Engineer: The target is the tRNA-binding domain of the phenylalanine--tRNA ligase beta subunit from Anaplasma marginale.

Target sequence: GQDPAPFVVARVGAVKPHPSADKLKVCEVFDGADHMQVVCGASNVREGMLSVLARCGAVMPNGGPTIVEAVLRGVKSHGMLCSADELGVQGWRAQDSGILDLPSSDYEVGDSFF

Starting minibinder: DEARERIRRLVEEIKSEERLEEIHRRHGVGLNRLRVLLYRLLDAAENGAQMAYAEEIAEFFERLLAQ

Structure prediction before any mutation:
Amino acid sequence: GQDPAPFVVARVGAVKPHPSADKLKVCEVFDGADHMQVVCGASNVREGMLSVLARCGAVMPNGGPTIVEAVLRGVKSHGMLCSADELGVQGWRAQDSGILDLPSSDYEVGDSFF
Amino acid sequence: DEARERIRRLVEEIKSEERLEEIHRRHGVGLNRLRVLLYRLLDAAENGAQMAYAEEIAEFFERLLAQ
């Protein structure tokens, strides 16, 4: 069968502190069809933000472990929000410590990012 | 066991923010990803959770550190 796109434009909803890890947040993420929980360690994640979700099953362009459903200090996470450097995206600012913050004028939730 | 001890030694090497920032700058792995992977290693070191995936993570970090 056909697999869903591994990297999609997604909207961040509610952002809450992680109960057991100071540098993590527990985020609601909408991928155009479903809401899911994603644990995120980026300092710039915020409610209303448009970013790129790597779905479970995604293989990152720069290698390393496949994205999987995970438990992080007791909280489930169903994907990962990505930075520009990880995706090899040209033309973005050098805010490399954070996840992509996409302008809503140029991107639609649910679109394949690649 | 031996896998958990390997993972614990690796965590000690990479757990500082300074070290994660160096890995980020040198290899282009985002800090969010590095932190998420580090917490997975910490869980494995502490209680043996999901060891097969933790060993994949450890291999990834070890490859980066060898470069």

Analyst: All structures and binding effects here are computed, not measured.

Engineer: Does the binder gain or lose predicted affinity with L31M and Y39A?

Analyst: It gains predicted affinity, and this design becomes the reference. In helix 3, Y39 lies against target A21, L24 and R73, whereas A39 meets L72 and R73, and binder L42 now reaches R73 too. M31 only grazes target S97, where leucine rested. A small residue at 39 may let the helix settle closer, but neither mutation can take sole credit.

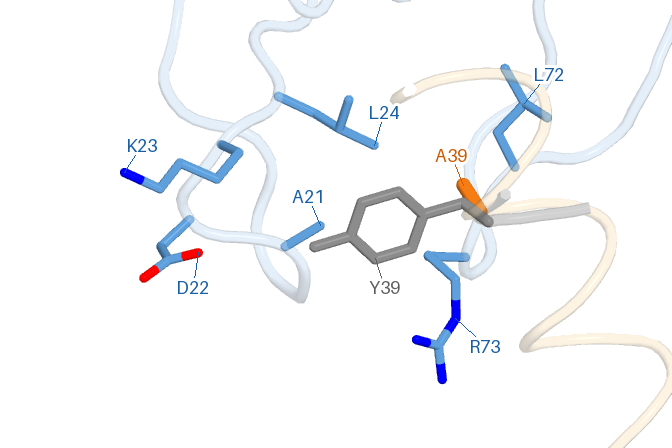
Y39A, with the old side chain gray, the new one orange, and target residues including L24, L72 and R73 blue. Dashes in these pictures mark polar contacts in a single prediction; some don't hold up in repeat predictions, and the text doesn't count them.

Engineer: Do A39Y and Q50G improve the fit?

Analyst: No, predicted binding worsens. Tyrosine regains its former contacts, but binder L42 leaves target R73 and binder I57 leaves target P65. That suggests bulk at 39 is unhelpful, though glycine at 50 could also loosen its loop.

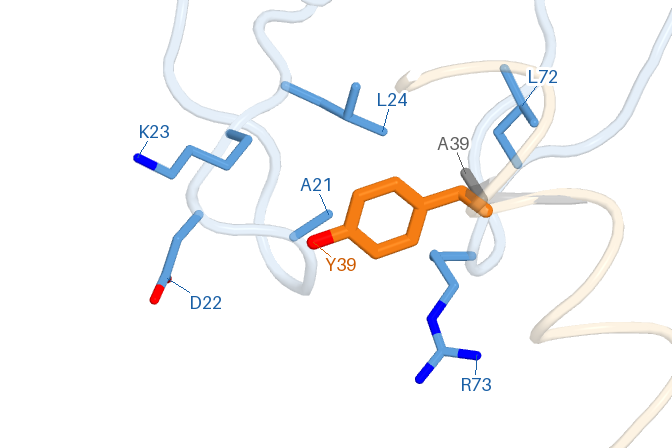
A39Y beside target A21, L24, L72 and R73.

Engineer: True or false: V29N with A39Q would favor binding.

Analyst: False; they are predicted to disfavor it strongly. In the reference, loop residue V29 skims target E86, and A39 sits against target L72 and R73. The variant cannot be placed reliably, so contacts offer no explanation.

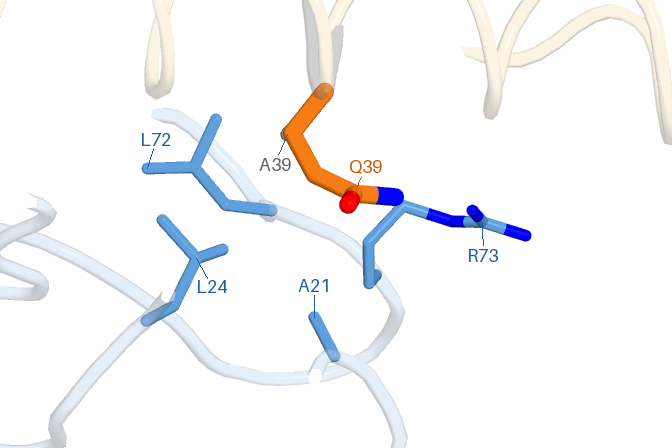
A39Q laid onto the reference pose, near target L24, L72 and R73.

Engineer: Would H24R and E56D make it bind any differently?

Analyst: Essentially no differently, by prediction, so neither is kept. Position 24 in helix 2 still meets target S97, and 56 in helix 4 still meets target P65.

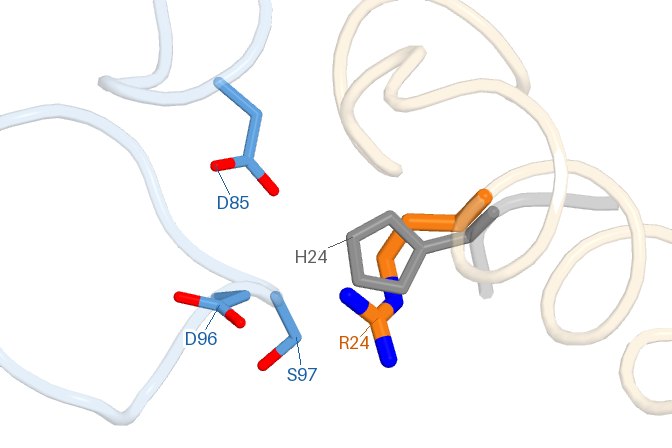
H24R near target D85, D96 and S97.

Engineer: How does R63G alter the interaction?

Analyst: It leaves the modelled interaction about the same, and the reference stands. This helix 4 arginine only brushes target G64, so there is apparently little to lose.

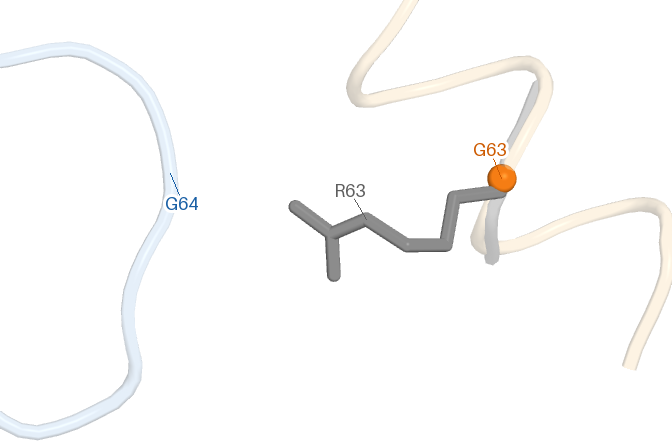
R63G beside target G64.

Engineer: With R33N and R63Y, would the complex be more or less stable?

Analyst: Far less stable, as computed. From helix 3, R33 lies against target M60, M80 and E86 and hydrogen-bonds to N62 and the backbones of G63 and P65. The shorter asparagine keeps only M80. Since Y63 makes no lasting contact, the loss at 33 is the likelier cause.

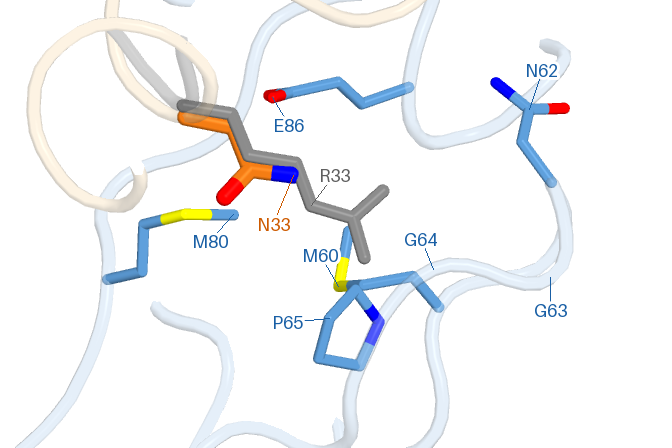
R33N among target M60, N62, P65, M80 and E86.

Engineer: Does F60S gain or lose affinity?

Analyst: It loses a great deal of predicted affinity. The ring of F60, in helix 4, covers target G64 and P65, while serine reaches only P65. This glycine-proline stretch probably suits a broad nonpolar partner.

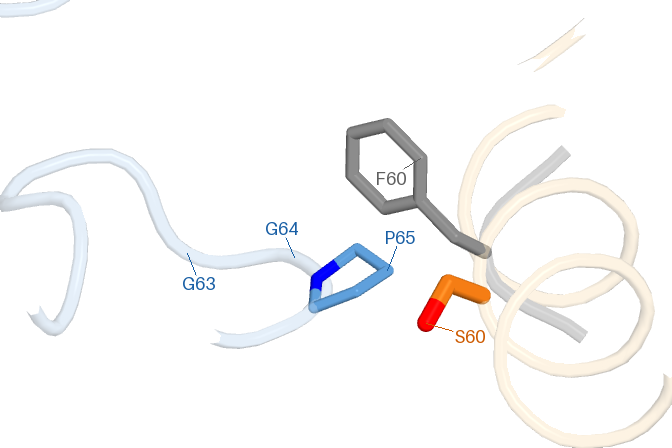
F60S against target G63, G64 and P65.

Engineer: Do R33Y and A39V improve complementarity?

Analyst: No, modelled binding worsens. Y33 retains target M80, E86 and the P65 backbone bond, but gives up M60 and the bonds to N62 and G63. V39 trades target R73 for L24, and binder L42 also loses R73. Either mutation could be responsible.

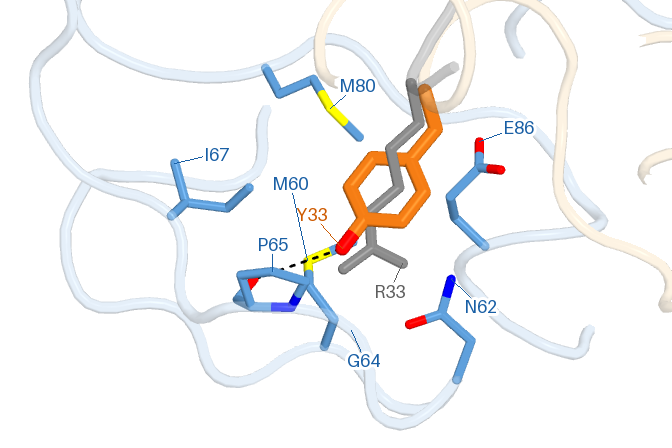
R33Y among target M60, N62, P65, M80 and E86.

Engineer: True or false: A39E with E56K would favor binding.

Analyst: False; predicted binding is much weaker. E39 forms a salt bridge with target R73, but binder L42 loses its contact there and binder D43 its backbone hydrogen bond. K56 also draws away from target P65. A new charge pair may not repay the contacts lost around it.

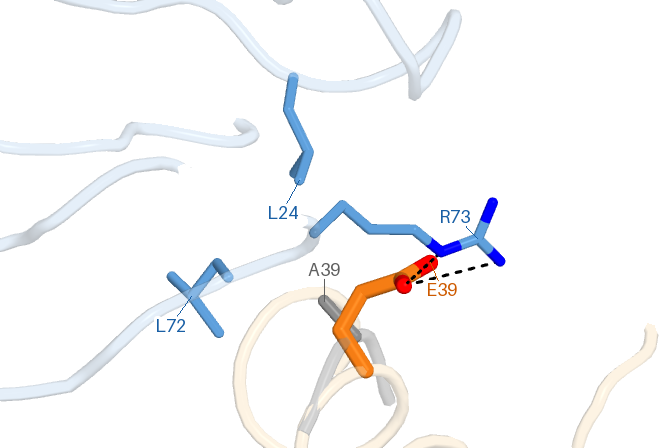
A39E beside target L24, L72 and R73.

Engineer: Would N32S and V36I change how it binds?

Analyst: Yes, it is expected to bind more strongly, and both helix 3 mutations join the reference. S32 keeps the hydrogen bond to the target's G41 backbone, though it drops C40, L81 and I99. I36 holds target L72 and adds M80. Its extra carbon plausibly fills a nonpolar gap, but the two effects are not separated.

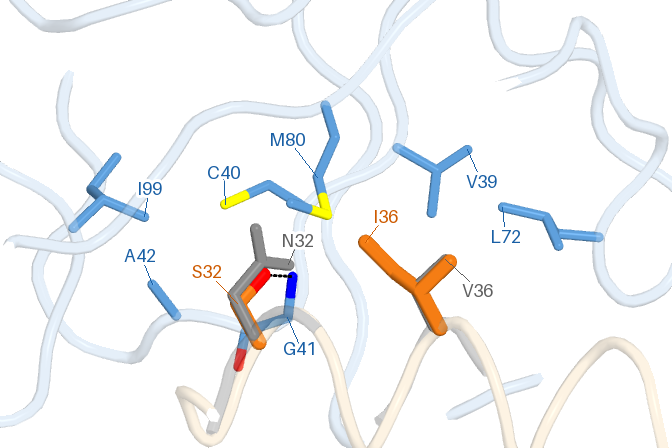
N32S and V36I with target G41, A42, L72 and M80.

Engineer: What do L42P and D43V do to the interaction?

Analyst: The predicted interaction is greatly diminished, and no dependable bound arrangement emerges. Both original residues touch target R73, with D43 supplying a salt bridge and a backbone hydrogen bond. Valine's side chain can make neither, and proline probably disrupts helix 3.

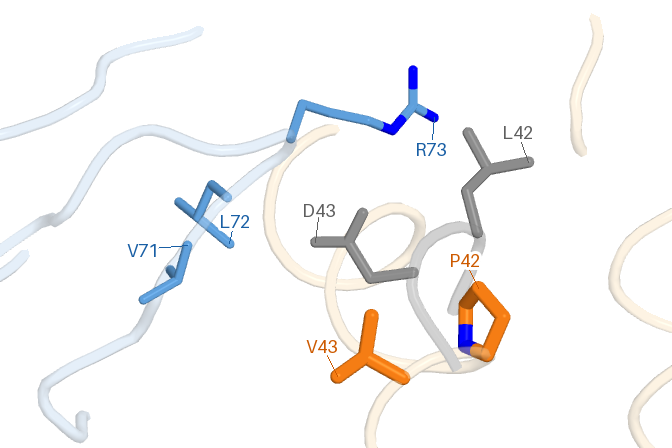
L42P and D43V near target V71, L72 and R73.

Engineer: Would R40I make the complex more or less stable?

Analyst: More stable in the prediction, so it is carried forward. In helix 3, R40 rests on target A70 and L72, while isoleucine only skims them and V71. Elsewhere, binder S32 gains a hydrogen bond to the target's A42 backbone, and binder Q50 settles on target V71. The benefit may be indirect, perhaps from removing a long, charged side chain from a nonpolar patch.

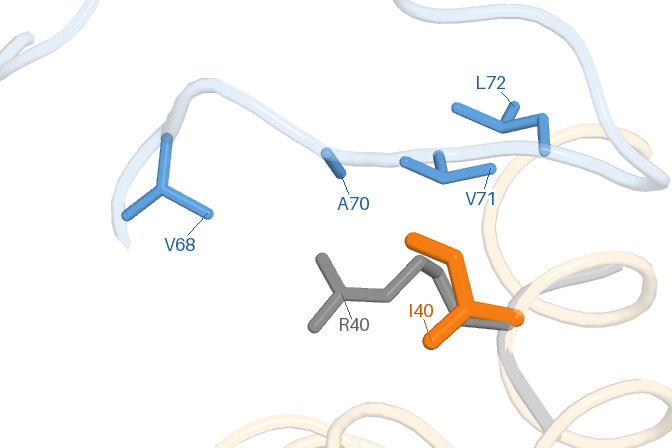
R40I beside target V68, A70, V71 and L72.

Engineer: Is affinity gained or lost with G28H and F60L?

Analyst: Neither; predicted affinity is conserved, and the reference stays. Loop position 28 remains at the fringe of target N62 and D85. L60 still covers target G64 and P65, apparently standing in for the ring. Binder R33 loses several contacts without evident net cost.

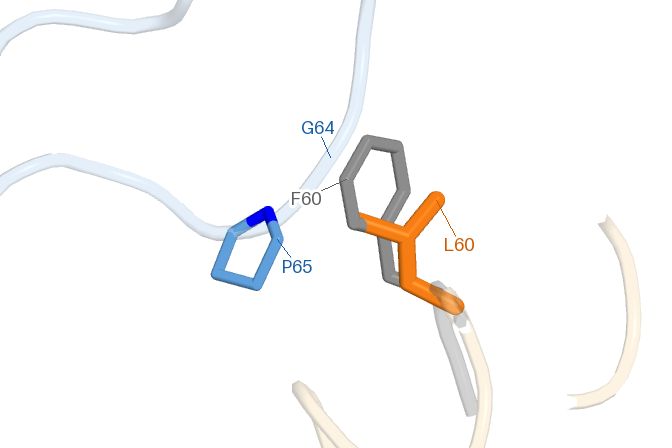
F60L against target G64 and P65.

Engineer: Does F60I improve the fit?

Analyst: No, computed binding worsens sharply. I60 also touches target G64 and P65, so its own contacts don't explain the difference from leucine. Binder I57 does lose P65; isoleucine's branching next to the backbone may disturb how helix 4 sits.

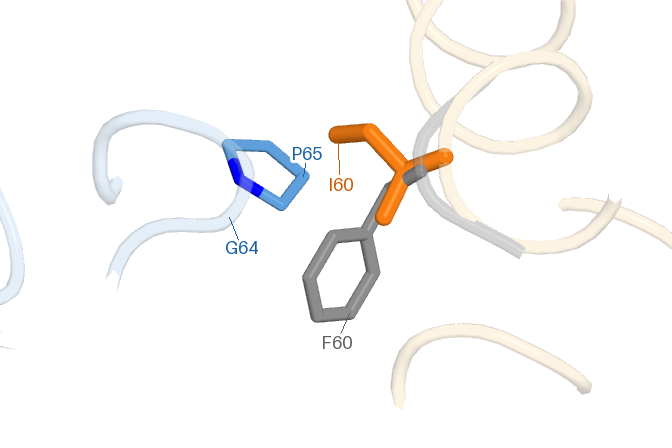
F60I against target G64 and P65.

Engineer: True or false: H24N with S32Q would favor binding.

Analyst: False; the prediction is far worse. N24 loses only marginal contacts. Q32 newly reaches target M80, L81, E86 and I99, but forfeits the backbone bonds to G41 and A42, while binder G30 loses its bond to target E86. Glutamine may be too long here, however many neighbors it touches.

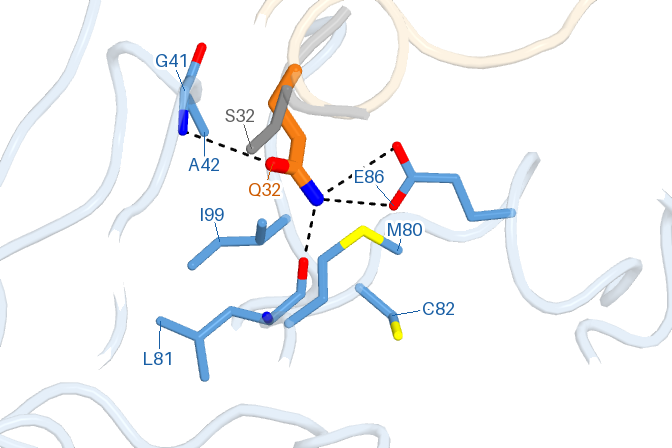
S32Q among target G41, A42, L81, E86 and I99.

Engineer: Would a design with G28N and R33W bind differently?

Analyst: Not appreciably, as modelled, so it is not adopted. W33 lacks arginine's hydrogen bonds but spreads over target M60, G64, P65, I67, M80 and E86, and N28 hydrogen-bonds to target R93. These gains may offset the missing bonds.

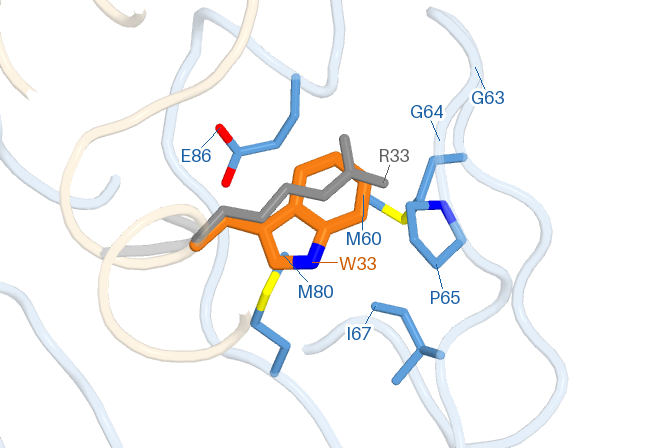
R33W among target M60, P65, I67, M80 and E86.

Engineer: How does V29L affect the interaction?

Analyst: The predicted interaction is essentially unaltered, and valine stays. Both side chains merely graze the target around E86, which suggests a peripheral role.

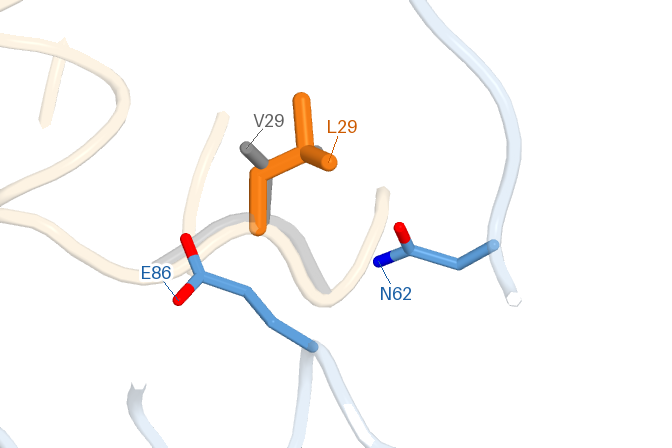
V29L near target N62 and E86.

Engineer: If R35E and L42F went in, would the complex be more or less stable?

Analyst: Less stable, by prediction. In helix 3, R35 hydrogen-bonds to the target's G41 backbone; E35 loses that bond and lies against target K23. F42 still meets target R73, but binder E46 loses its salt bridge there. Binder E17 gains one with K23, apparently too little to compensate.

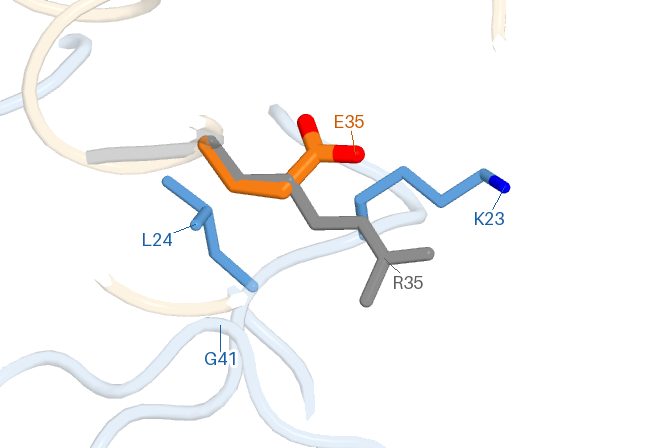
R35E near target K23, L24 and G41.

Engineer: Which design is best overall?

Analyst: The one carrying L31M, N32S, V36I, Y39A and R40I. It has a confidently modelled interface and is predicted to bind far better than the start.

Final sequence: DEARERIRRLVEEIKSEERLEEIHRRHGVGMSRLRILLAILLDAAENGAQMAYAEEIAEFFERLLAQ

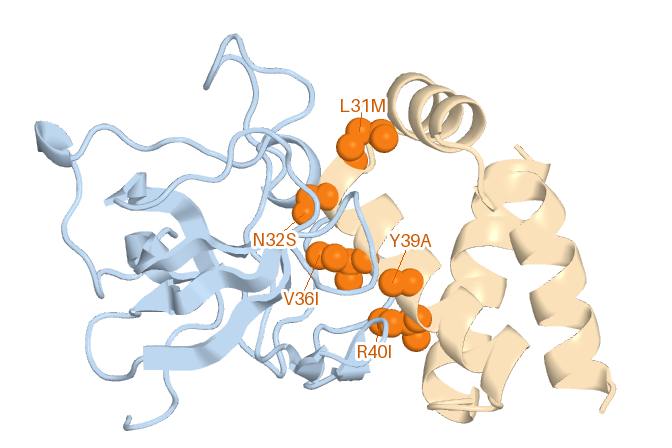
The final complex, with the target pale blue, the binder pale orange, and side chains differing from the start as orange spheres.

Engineer: What does this target want from a binder?

Analyst: The predictions favor a helix 3 that combines hydrogen bonds to the target's backbone with compact nonpolar contacts. That means a small polar residue at 32 and arginine at 35 by target G41, isoleucine at 36 against target L72 and M80, alanine at 39, and isoleucine over arginine at 40. Position 33 suits arginine, or possibly tryptophan, spanning target M60, M80 and E86. Binder L42, D43 and E46 surround target R73. In helix 4, Y53, I57 and F60 cover target P65, with leucine apparently tolerated at 60.

They disfavor serine or isoleucine at 60. On the less certain evidence of paired mutations, they also disfavor larger residues at 39, glutamine at 32, asparagine or tyrosine at 33, charge reversal at 35, and proline at 42 together with loss of the acid at 43.